The nanobody covered a surface of helices, strands and a loop on an antibiotic biosynthesis monooxygenase from Cytophagales, where hydrophobic side chains lay among glutamates and lysines. All structures and effects on binding described here were computed by a predictive model, and none was measured.

Target sequence: MSIQVFTVASLEAKEGKLEELKQILVGLAEKTRQEKGNIEYLIIEDPSKPHSLFSIEKWENEEAESKHWKTPHLKDTLAKAEGLLAGEPTMHINKGNLLF

Starting nanobody: QVQLQESGGGLVAAGGSLRLSCAASGNTISNYAMGWYRQAPGKERELVASILSPELTKYADSVKGRFTISRDNAKNTVYLAMASLKPEDTAVYYCAAISRYHFVLGLGGPSKVSYWGQGTQVTVSS

Co-folded model of the target and the binder:
């Protein structure tokens, strides 16, 4: 049994900035999926929350998830996102065994 | 809501060592970068050390090589090991929870802290 990392992040765009935020997050996802130990990296939108975007992430282990936070593509994305966000992103990180 | 409670402060002679602990409750610290700040009398509260993971730590220049921050997410606890203490290290030390976003962007000012502890006094005598 392996301990995997599951992350959901929520980002809210400033008025008029949603499409730009989508573009930079999709770019982030493309690079992140190439990282060793990334199993899943989805960017989604919820029509009931019109200014919000979400990441749904799965990592092989804690080491892989930790190394992600050191990558240039994450740092660059967060720097670009700073002017696009209405507020602080939220994150929920869970560690556990996949049951199915 | 994260509640933070520091312990381990006290009086110590110059050159001595102390280990601060910060117990978190109400939510897991896994969602945050964690930090230690300090405030000396008449001074602004300043970042001492912060940690996202064992490989991602930051230290104020004045404490590099003497202080070590660590975290134990399973125990929901953060530590500050302080060695080679100087009178200038005398301050109230505060545990803090910081968003991972602010940590990565290098935004460590006190206004960016999400939750504060109550503080613990460290006094270093000459």
């Amino acid at each position: 049994m392996s301990i995997q990392v599951f992350t959901v992040a929520s980002l809210e765009a400033k008025e008029g900035k949603l499409e730009e935020l989508k573009q930079i997050l999709v770019g982030l996802a493309e690079k992140t999926r190439q990282e060793k130990g990334n199993i899943e990296y989805l960017i989604i939108e919820d029509p009931s929350k019109p200014h919000s975007l979400f990441s749904i992430e799965k990592w092989e282990n804690e080491e892989a998830e930790s190394k992600h936070w050191k990558t240039p593509h994450l740092k660059d994305t967060l720097a670009k996102a700073e002017g696009l966000l209405a507020g602080e992103p939220t994150m929920h990180i869970n560690k556990g065994n996949l049951l199915f | 809501q994260v509640q933070l409670q520091e312990s381990g402060g006290g009086l110590v002679a110059a050159g001595g060592s102390l280990r601060l602990s910060c117990a978190a409750s109400g939510n897991t610290i896994s969602n945050y970068a964690m930090g230690w700040y300090r405030q000396a009398p008449g001074k602004e509260r300043e970042l001492v050390a912060s940690i996202l993971s064992p490989e991602l730590t930051k230290y104020a220049d004045s404490v590099k090589g003497r202080f070590t921050i660590s975290r134990d997410n399973a125990k929901n606890t953060v530590y500050l090991a302080m060695a080679s203490l100087k009178p200038e290290d005398t301050a109230v030390y505060y545990c803090a929870a910081i968003s991972r976003y602010h940590f990565v962007l290098g935004l460590g000012g006190p206004s960016k802290v999400s939750y504060w502890g109550q503080g613990t006094q460290v006094t270093v005598s000459s």

Numbering is sequential along each chain, not by an antibody scheme. Substitutions were all in the nanobody, and the residues they contacted are the target's. Each mutant was compared with the parent sequence, the best design up to that point.

## Positions 53 and 101

Ser53 to Asp replaced a CDR2 hydrogen bond partner of Ser66, while Tyr101 to Asn replaced a CDR3 ring lying against Leu78, Leu85 and Pro89. The calculation strongly disfavored the pair. No reliable complex emerged; a small polar amide may suit that hydrophobic patch poorly, but Asp53 could also have been responsible.

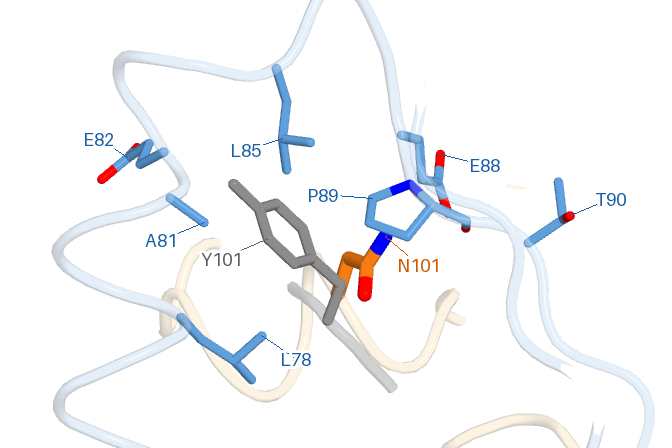
Tyr101 to Asn, laid onto the parent's pose near Leu78, Leu85 and Pro89, with the old side chain gray, the new one orange and target residues blue. In every panel, a dashed line is a polar contact in that particular model; only those that persist from model to model count as bonds in the text.

## Position 104

Val104 to Leu enlarged a CDR3 side chain touching Trp69, Lys75 and Leu78. Predicted affinity decreased. The binding mode became uncertain although the residue stayed hydrophobic, suggesting limited room here.

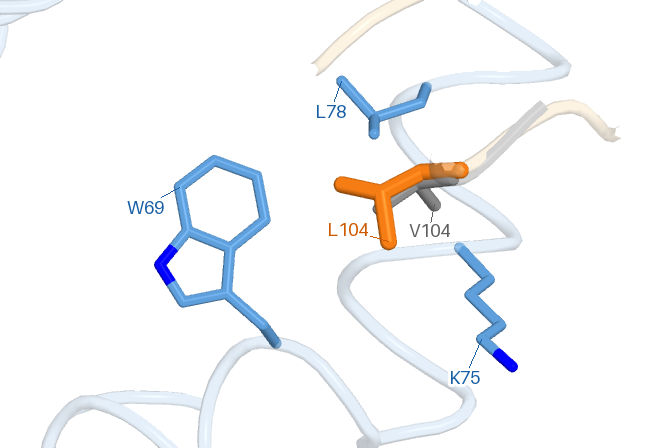
Val104 to Leu beside Trp69, Lys75 and Leu78.

## Positions 56, 101 and 102

This mutant combined Leu56 to Gln, Tyr101 to Arg and His102 to Asn. The leucine had rested on Lys70, the tyrosine on the Leu78 patch and the histidine on Glu88. It was disfavored by the calculation and could not be placed reliably. Putting a charge on the hydrophobic patch was one possible cause.

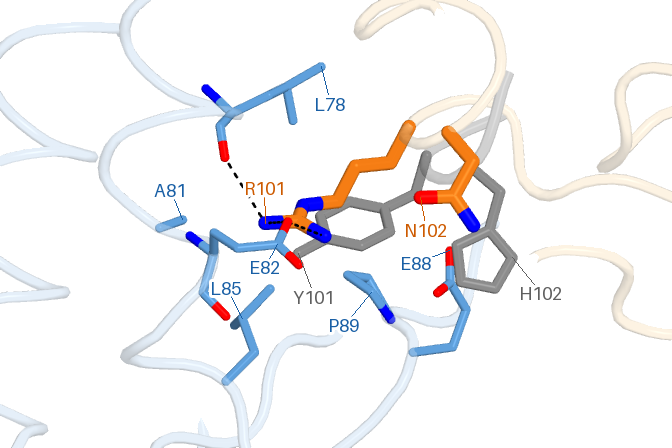
Tyr101 to Arg and His102 to Asn near Leu78, Glu88 and Pro89.

## Position 55

Glu55 to Gln neutralized a CDR2 residue lying against Lys70. Predicted affinity was essentially unchanged, and the parent sequence stayed. Gln55 only grazed Ser66 and Lys70, while the nanobody's Tyr101 gained contact with Glu82. The glutamate, which had formed no salt bridge, apparently contributed little.

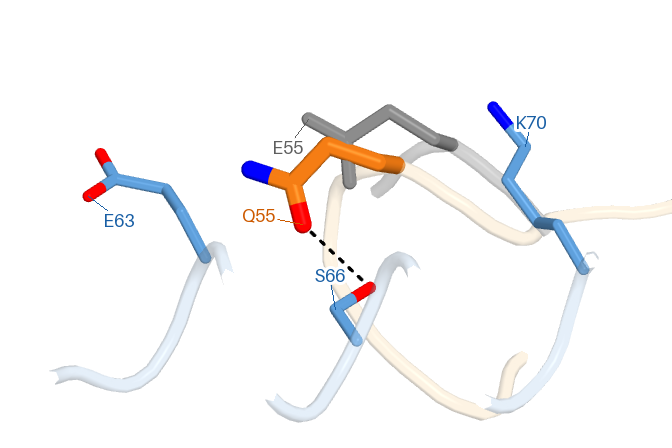
Glu55 to Gln near Ser66 and Lys70.

## Positions 56 and 100

Leu56 to Glu, next to Lys70, accompanied Arg100 to His. That CDR3 arginine had formed a salt bridge with Glu65 and leaned on Trp69, Met91 and Ile93. Predicted affinity fell, and the model found no trustworthy arrangement. Short and mostly neutral, histidine probably could not replace the bridge, though Glu56 may have contributed.

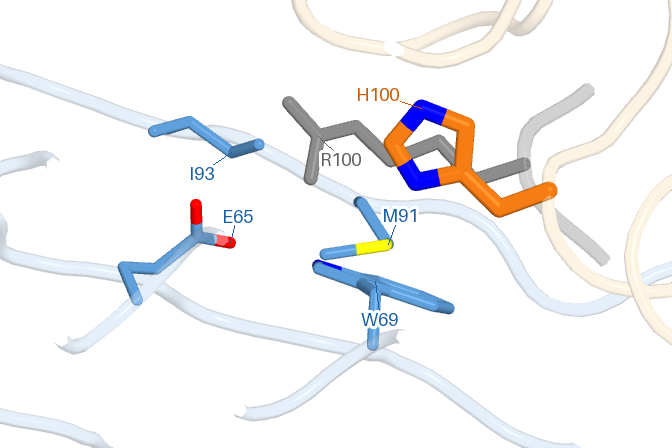
Arg100 to His among Glu65, Trp69, Met91 and Ile93.

## Position 52

Leu52 to Tyr put a ring where CDR2 met Trp69. The calculation disfavored it. With the complex poorly defined, crowding by the larger, stiffer side chain was only a plausible explanation.

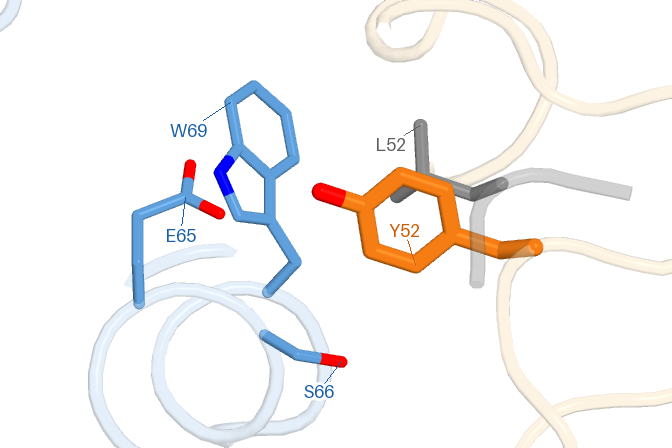
Leu52 to Tyr near Ser66 and Trp69.

## Position 56

Leu56 to Ile moved the branch point of a side chain resting on Lys70. The calculation was indifferent, so leucine remained. Isoleucine kept the contact, suggesting that either shape could cover the lysine's hydrocarbon stem.

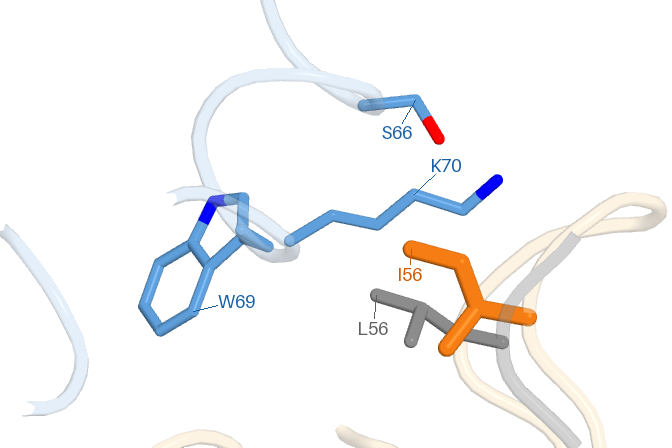
Leu56 to Ile beside Trp69 and Lys70.

## Positions 99 and 101

Ser99 to Asn altered a hydrogen bond partner of Glu88, and Tyr101 to Ile removed the ring from Leu78, Leu85 and Pro89. Predicted affinity held about level, and neither was kept. Asn99 bonded to the Pro89 backbone instead, while Ile101 still touched Leu78 and Pro89. Hydrophobic character seemed to matter more at 101 than aromaticity.

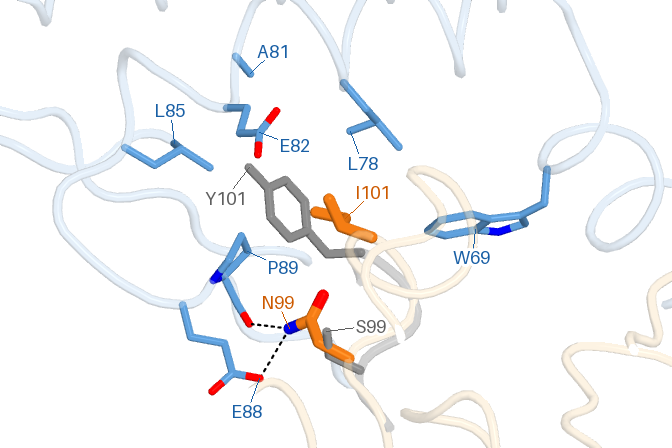
Tyr101 to Ile and Ser99 to Asn near Leu78, Glu88 and Pro89.

## Positions 52, 53 and 100

Leu52 to Ser, Ser53 to Leu and Arg100 to Asp changed the partners of Trp69, Ser66 and Glu65, respectively. Predicted affinity dropped steeply, leaving no credible model of the complex. Asp100 would be expected to repel Glu65, but the CDR2 substitutions also removed a hydrophobic side chain and a hydrogen-bonding hydroxyl.

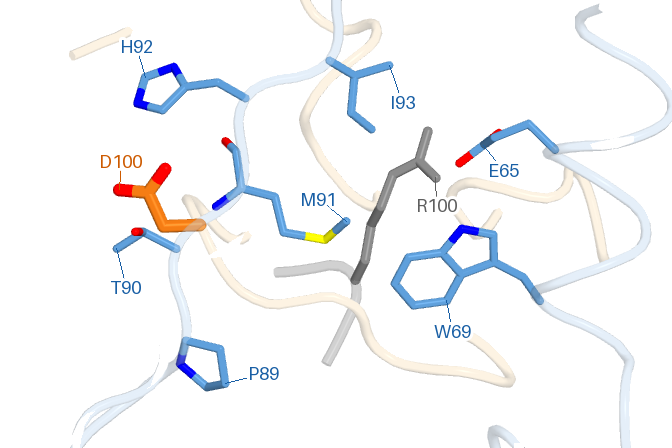
Arg100 to Asp, laid onto the parent's pose near Glu65, Trp69 and Met91.

## Positions 30, 56 and 104

Ser30 to Trp, at a CDR1 residue skimming Ile93 and Lys95, came with Leu56 to Thr beside Lys70 and Val104 to Trp beside Trp69, Lys75 and Leu78. This mutant was disfavored by the calculation. Its placement was uncertain. Crowding at 104 would fit the leucine result, although nothing isolated it here.

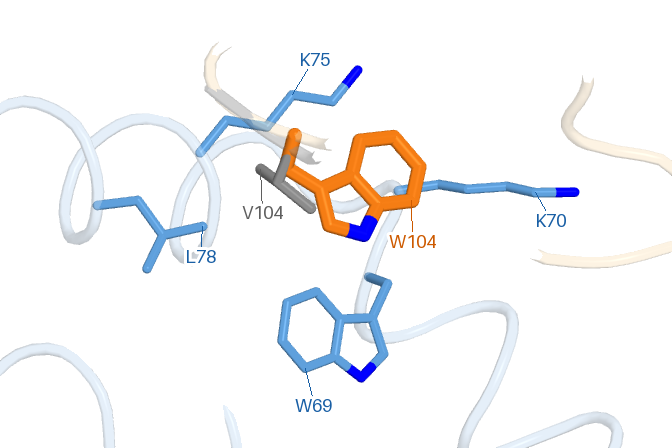
Val104 to Trp near Trp69, Lys75 and Leu78.

## Position 107

Leu107 to Lys added a positive charge to a CDR3 residue that just brushed Glu82. Predicted affinity increased, and this mutant became the parent sequence. Lys107 formed a salt bridge with Glu82, the likely source of the gain, since leucine had offered the carboxylate no partner.

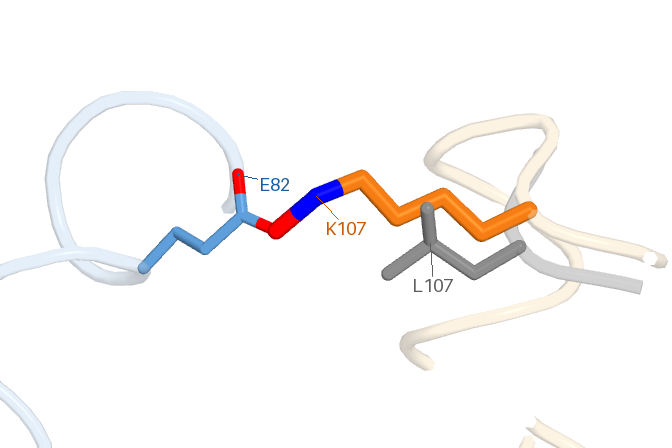
Leu107 to Lys beside Glu82.

## Positions 30, 100 and 101

Ser30 to Tyr, near Ile93, was joined by Arg100 to Gly and Tyr101 to His. The arginine had bridged to Glu65, and Tyr101 now touched Trp69, Leu78, Pro89 and Met91. The calculation heavily disfavored the combination and gave no dependable pose. Glycine removed the arginine side chain altogether, which probably compounded the cost of a more polar ring at 101.

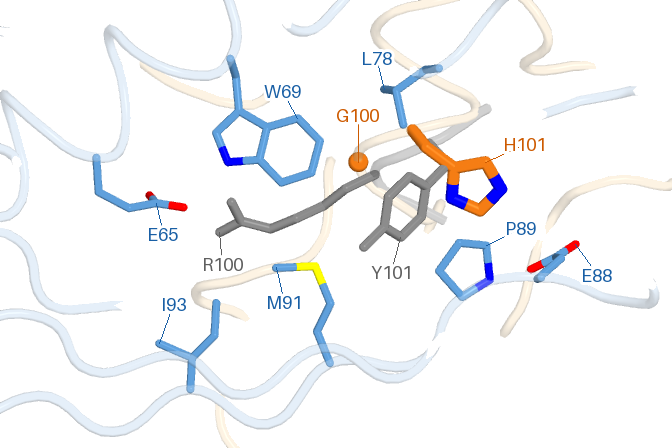
Tyr101 to His and Arg100 to Gly near Glu65, Trp69 and Met91.

## Positions 55, 101 and 102

Glu55 to Asp shortened a residue now scarcely reaching Ser66 and Lys70. Tyr101 to Phe removed a hydroxyl from the hydrophobic patch, and His102 to Ser shrank a hydrogen bond partner of Glu88. The mutant was favored by the calculation, and all three were carried forward.

Asp55 formed a salt bridge with Lys70, Phe101 kept the tyrosine's contacts and Ser102 still bonded to Glu88. The nanobody's Asn31 also gained contact with Met91. The new charge pair may have helped, but the contributions were not separated.

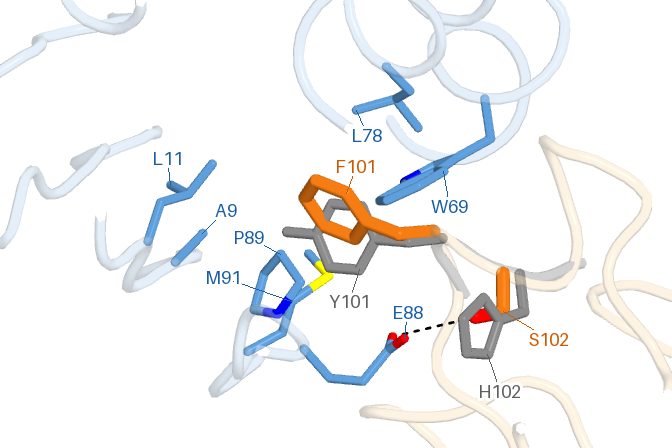
Tyr101 to Phe and His102 to Ser near Trp69, Leu78 and Glu88.

## Position 100

Arg100 to Leu removed the charge from the residue spanning Glu65, Trp69, Met91 and Ile93. A large decrease in predicted affinity followed. Leucine still touched Trp69 and Met91, but neither Glu65 nor Ile93. In the nanobody, Phe101 shifted from Trp69 and Met91 toward Leu85, and Ser102 lost Glu88, though Asp55 gained a bond to Ser66. Arginine's length and charge thus appeared to position the surrounding loop, consistent with the His, Asp and Gly mutants.

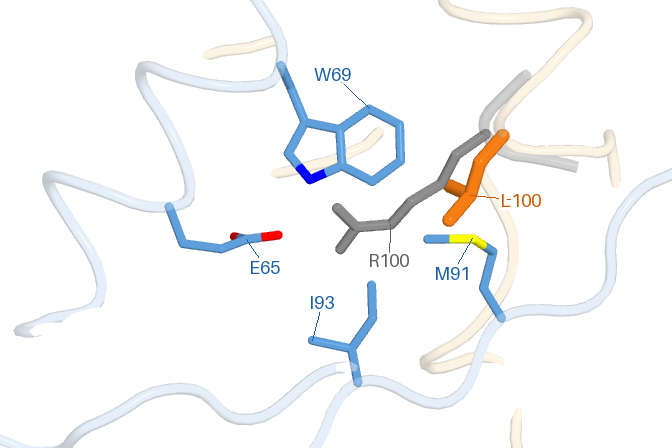
Arg100 to Leu among Glu65, Trp69, Met91 and Ile93.

## Positions 31, 99 and 105

Asn31 to Met replaced a residue hydrogen bonded to the backbone of Met91 and Ile93. With it came Ser99 to Asn, at Glu88, and Leu105 to Met, against Leu78, Ala79 and Glu82. Predicted affinity decreased sharply. Met31 touched His92 and Ile93 without hydrogen bonding, Asn99 again bonded to the Pro89 backbone, and Met105 lost Glu82. Since Asn99 had been tolerated in another combination, losing Asn31's backbone bonds was a plausible, unproven cause.

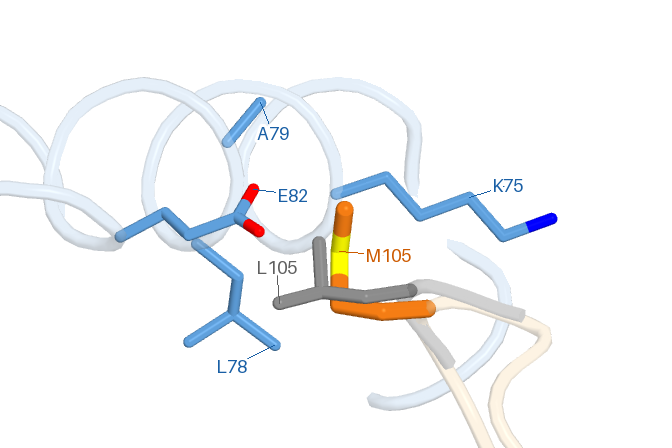
Leu105 to Met near Leu78, Ala79 and Glu82.

## Positions 30 and 112

Ser30 to Ile and Lys112 to Arg changed residues in marginal contact, the first with Ile93 and Lys95 and the second with Glu88. The calculation favored this mutant, making it the parent sequence. Ile30 settled against Ile93 and Lys95, Arg112 formed salt bridges with Glu82 and Glu88, and the nanobody's Lys107 lay more closely against Glu82. Either the added hydrophobic contact or arginine's broad charged group could explain the gain.

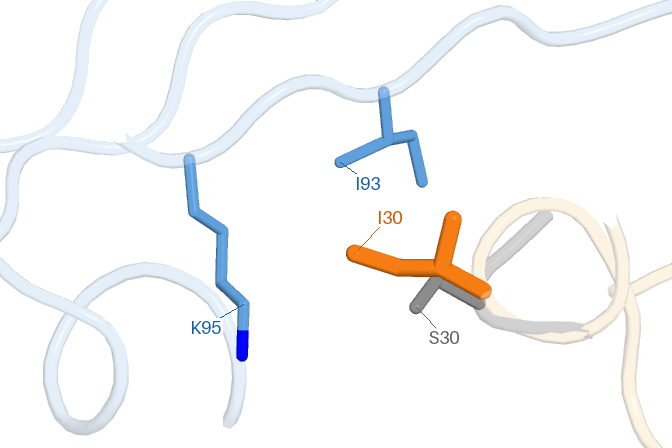
Ser30 to Ile beside Ile93 and Lys95.

## Positions 100, 102 and 105

Arg100 to Leu, Ser102 to Asn and Leu105 to Tyr altered the Glu65 salt bridge, a hydrogen bond to Glu88 and the contact with Leu78, Ala79 and Glu82, respectively. The mutant was strongly disfavored by the calculation. No convincing complex was obtained. Leu100 alone had been similarly costly, so little could be inferred about the others.

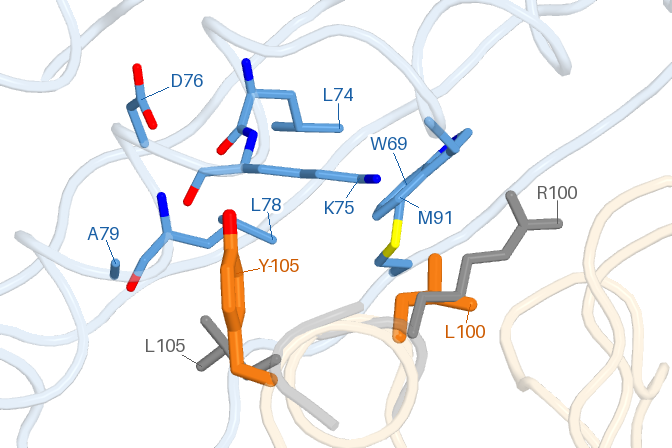
Leu105 to Tyr and Arg100 to Leu, laid onto the parent's pose near Trp69, Leu78 and Ala79.

## Positions 52 and 56

Leu52 to Asn and Leu56 to Val changed two leucines covering Trp69, the second also touching Lys70. Predicted affinity went down. Asn52 hardly reached Trp69, and Val56 retained only Lys70. In CDR3, Arg100 lost its bridge to Glu65 and Phe101 lost Leu11 and Trp69, suggesting that the leucines helped seat the neighboring loop.

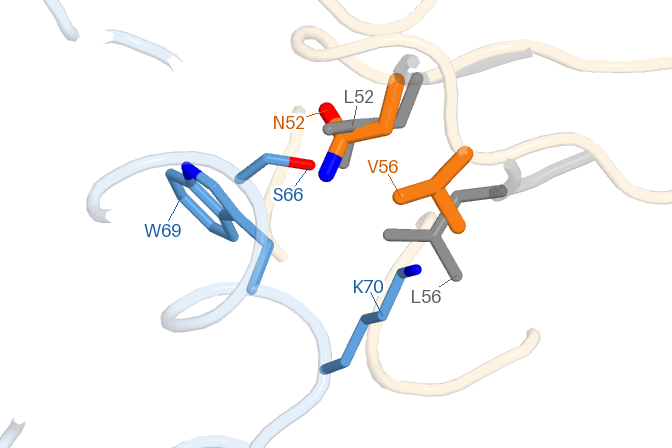
Leu56 to Val and Leu52 to Asn near Trp69 and Lys70.

## What the predictions favored

The best design carried Ser30 to Ile, Glu55 to Asp, Tyr101 to Phe, His102 to Ser, Leu107 to Lys and Lys112 to Arg. Its predicted affinity was far above the starting nanobody's, and its interface was modelled with confidence.

Final nanobody: QVQLQESGGGLVAAGGSLRLSCAASGNTIINYAMGWYRQAPGKERELVASILSPDLTKYADSVKGRFTISRDNAKNTVYLAMASLKPEDTAVYYCAAISRFSFVLGKGGPSRVSYWGQGTQVTVSS

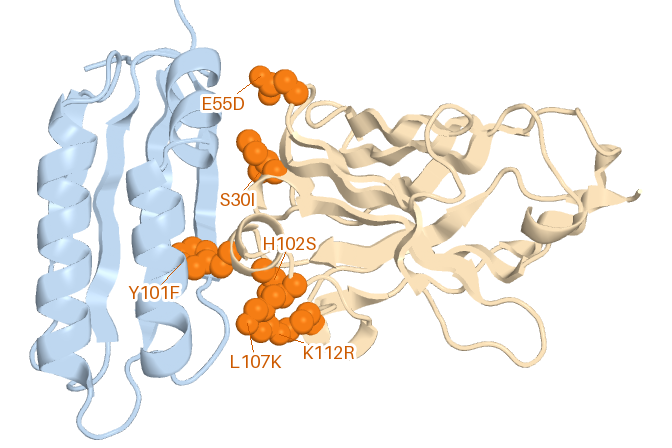
The final complex, with the target pale blue, the nanobody pale orange and side chains differing from the start as orange spheres.

The predictions favored a hydrophobic center over the target's Trp69 and Leu78, made of nanobody leucines at 52, 56 and 105, a compact valine at 104 and a hydrophobic ring at 101. Isoleucine was tolerated at 56 and, alongside Asn99, at 101.

Around that center, they favored complementary charges: Arg100 for the target's Glu65, Lys107 for Glu82, Arg112 for Glu82 and Glu88, and Asp55 for Lys70. The nanobody's Ser99 and Ser102 hydrogen bonded to Glu88, while Asn31 bonded to the strand backbone and Ile30 covered Ile93 and Lys95.

The clearest things to avoid, by these calculations, were replacing Arg100 and adding bulk at 52 or 104. Polar or charged replacements at 101 and the loss of Asn31 also looked unfavorable, though they were tested only in combinations.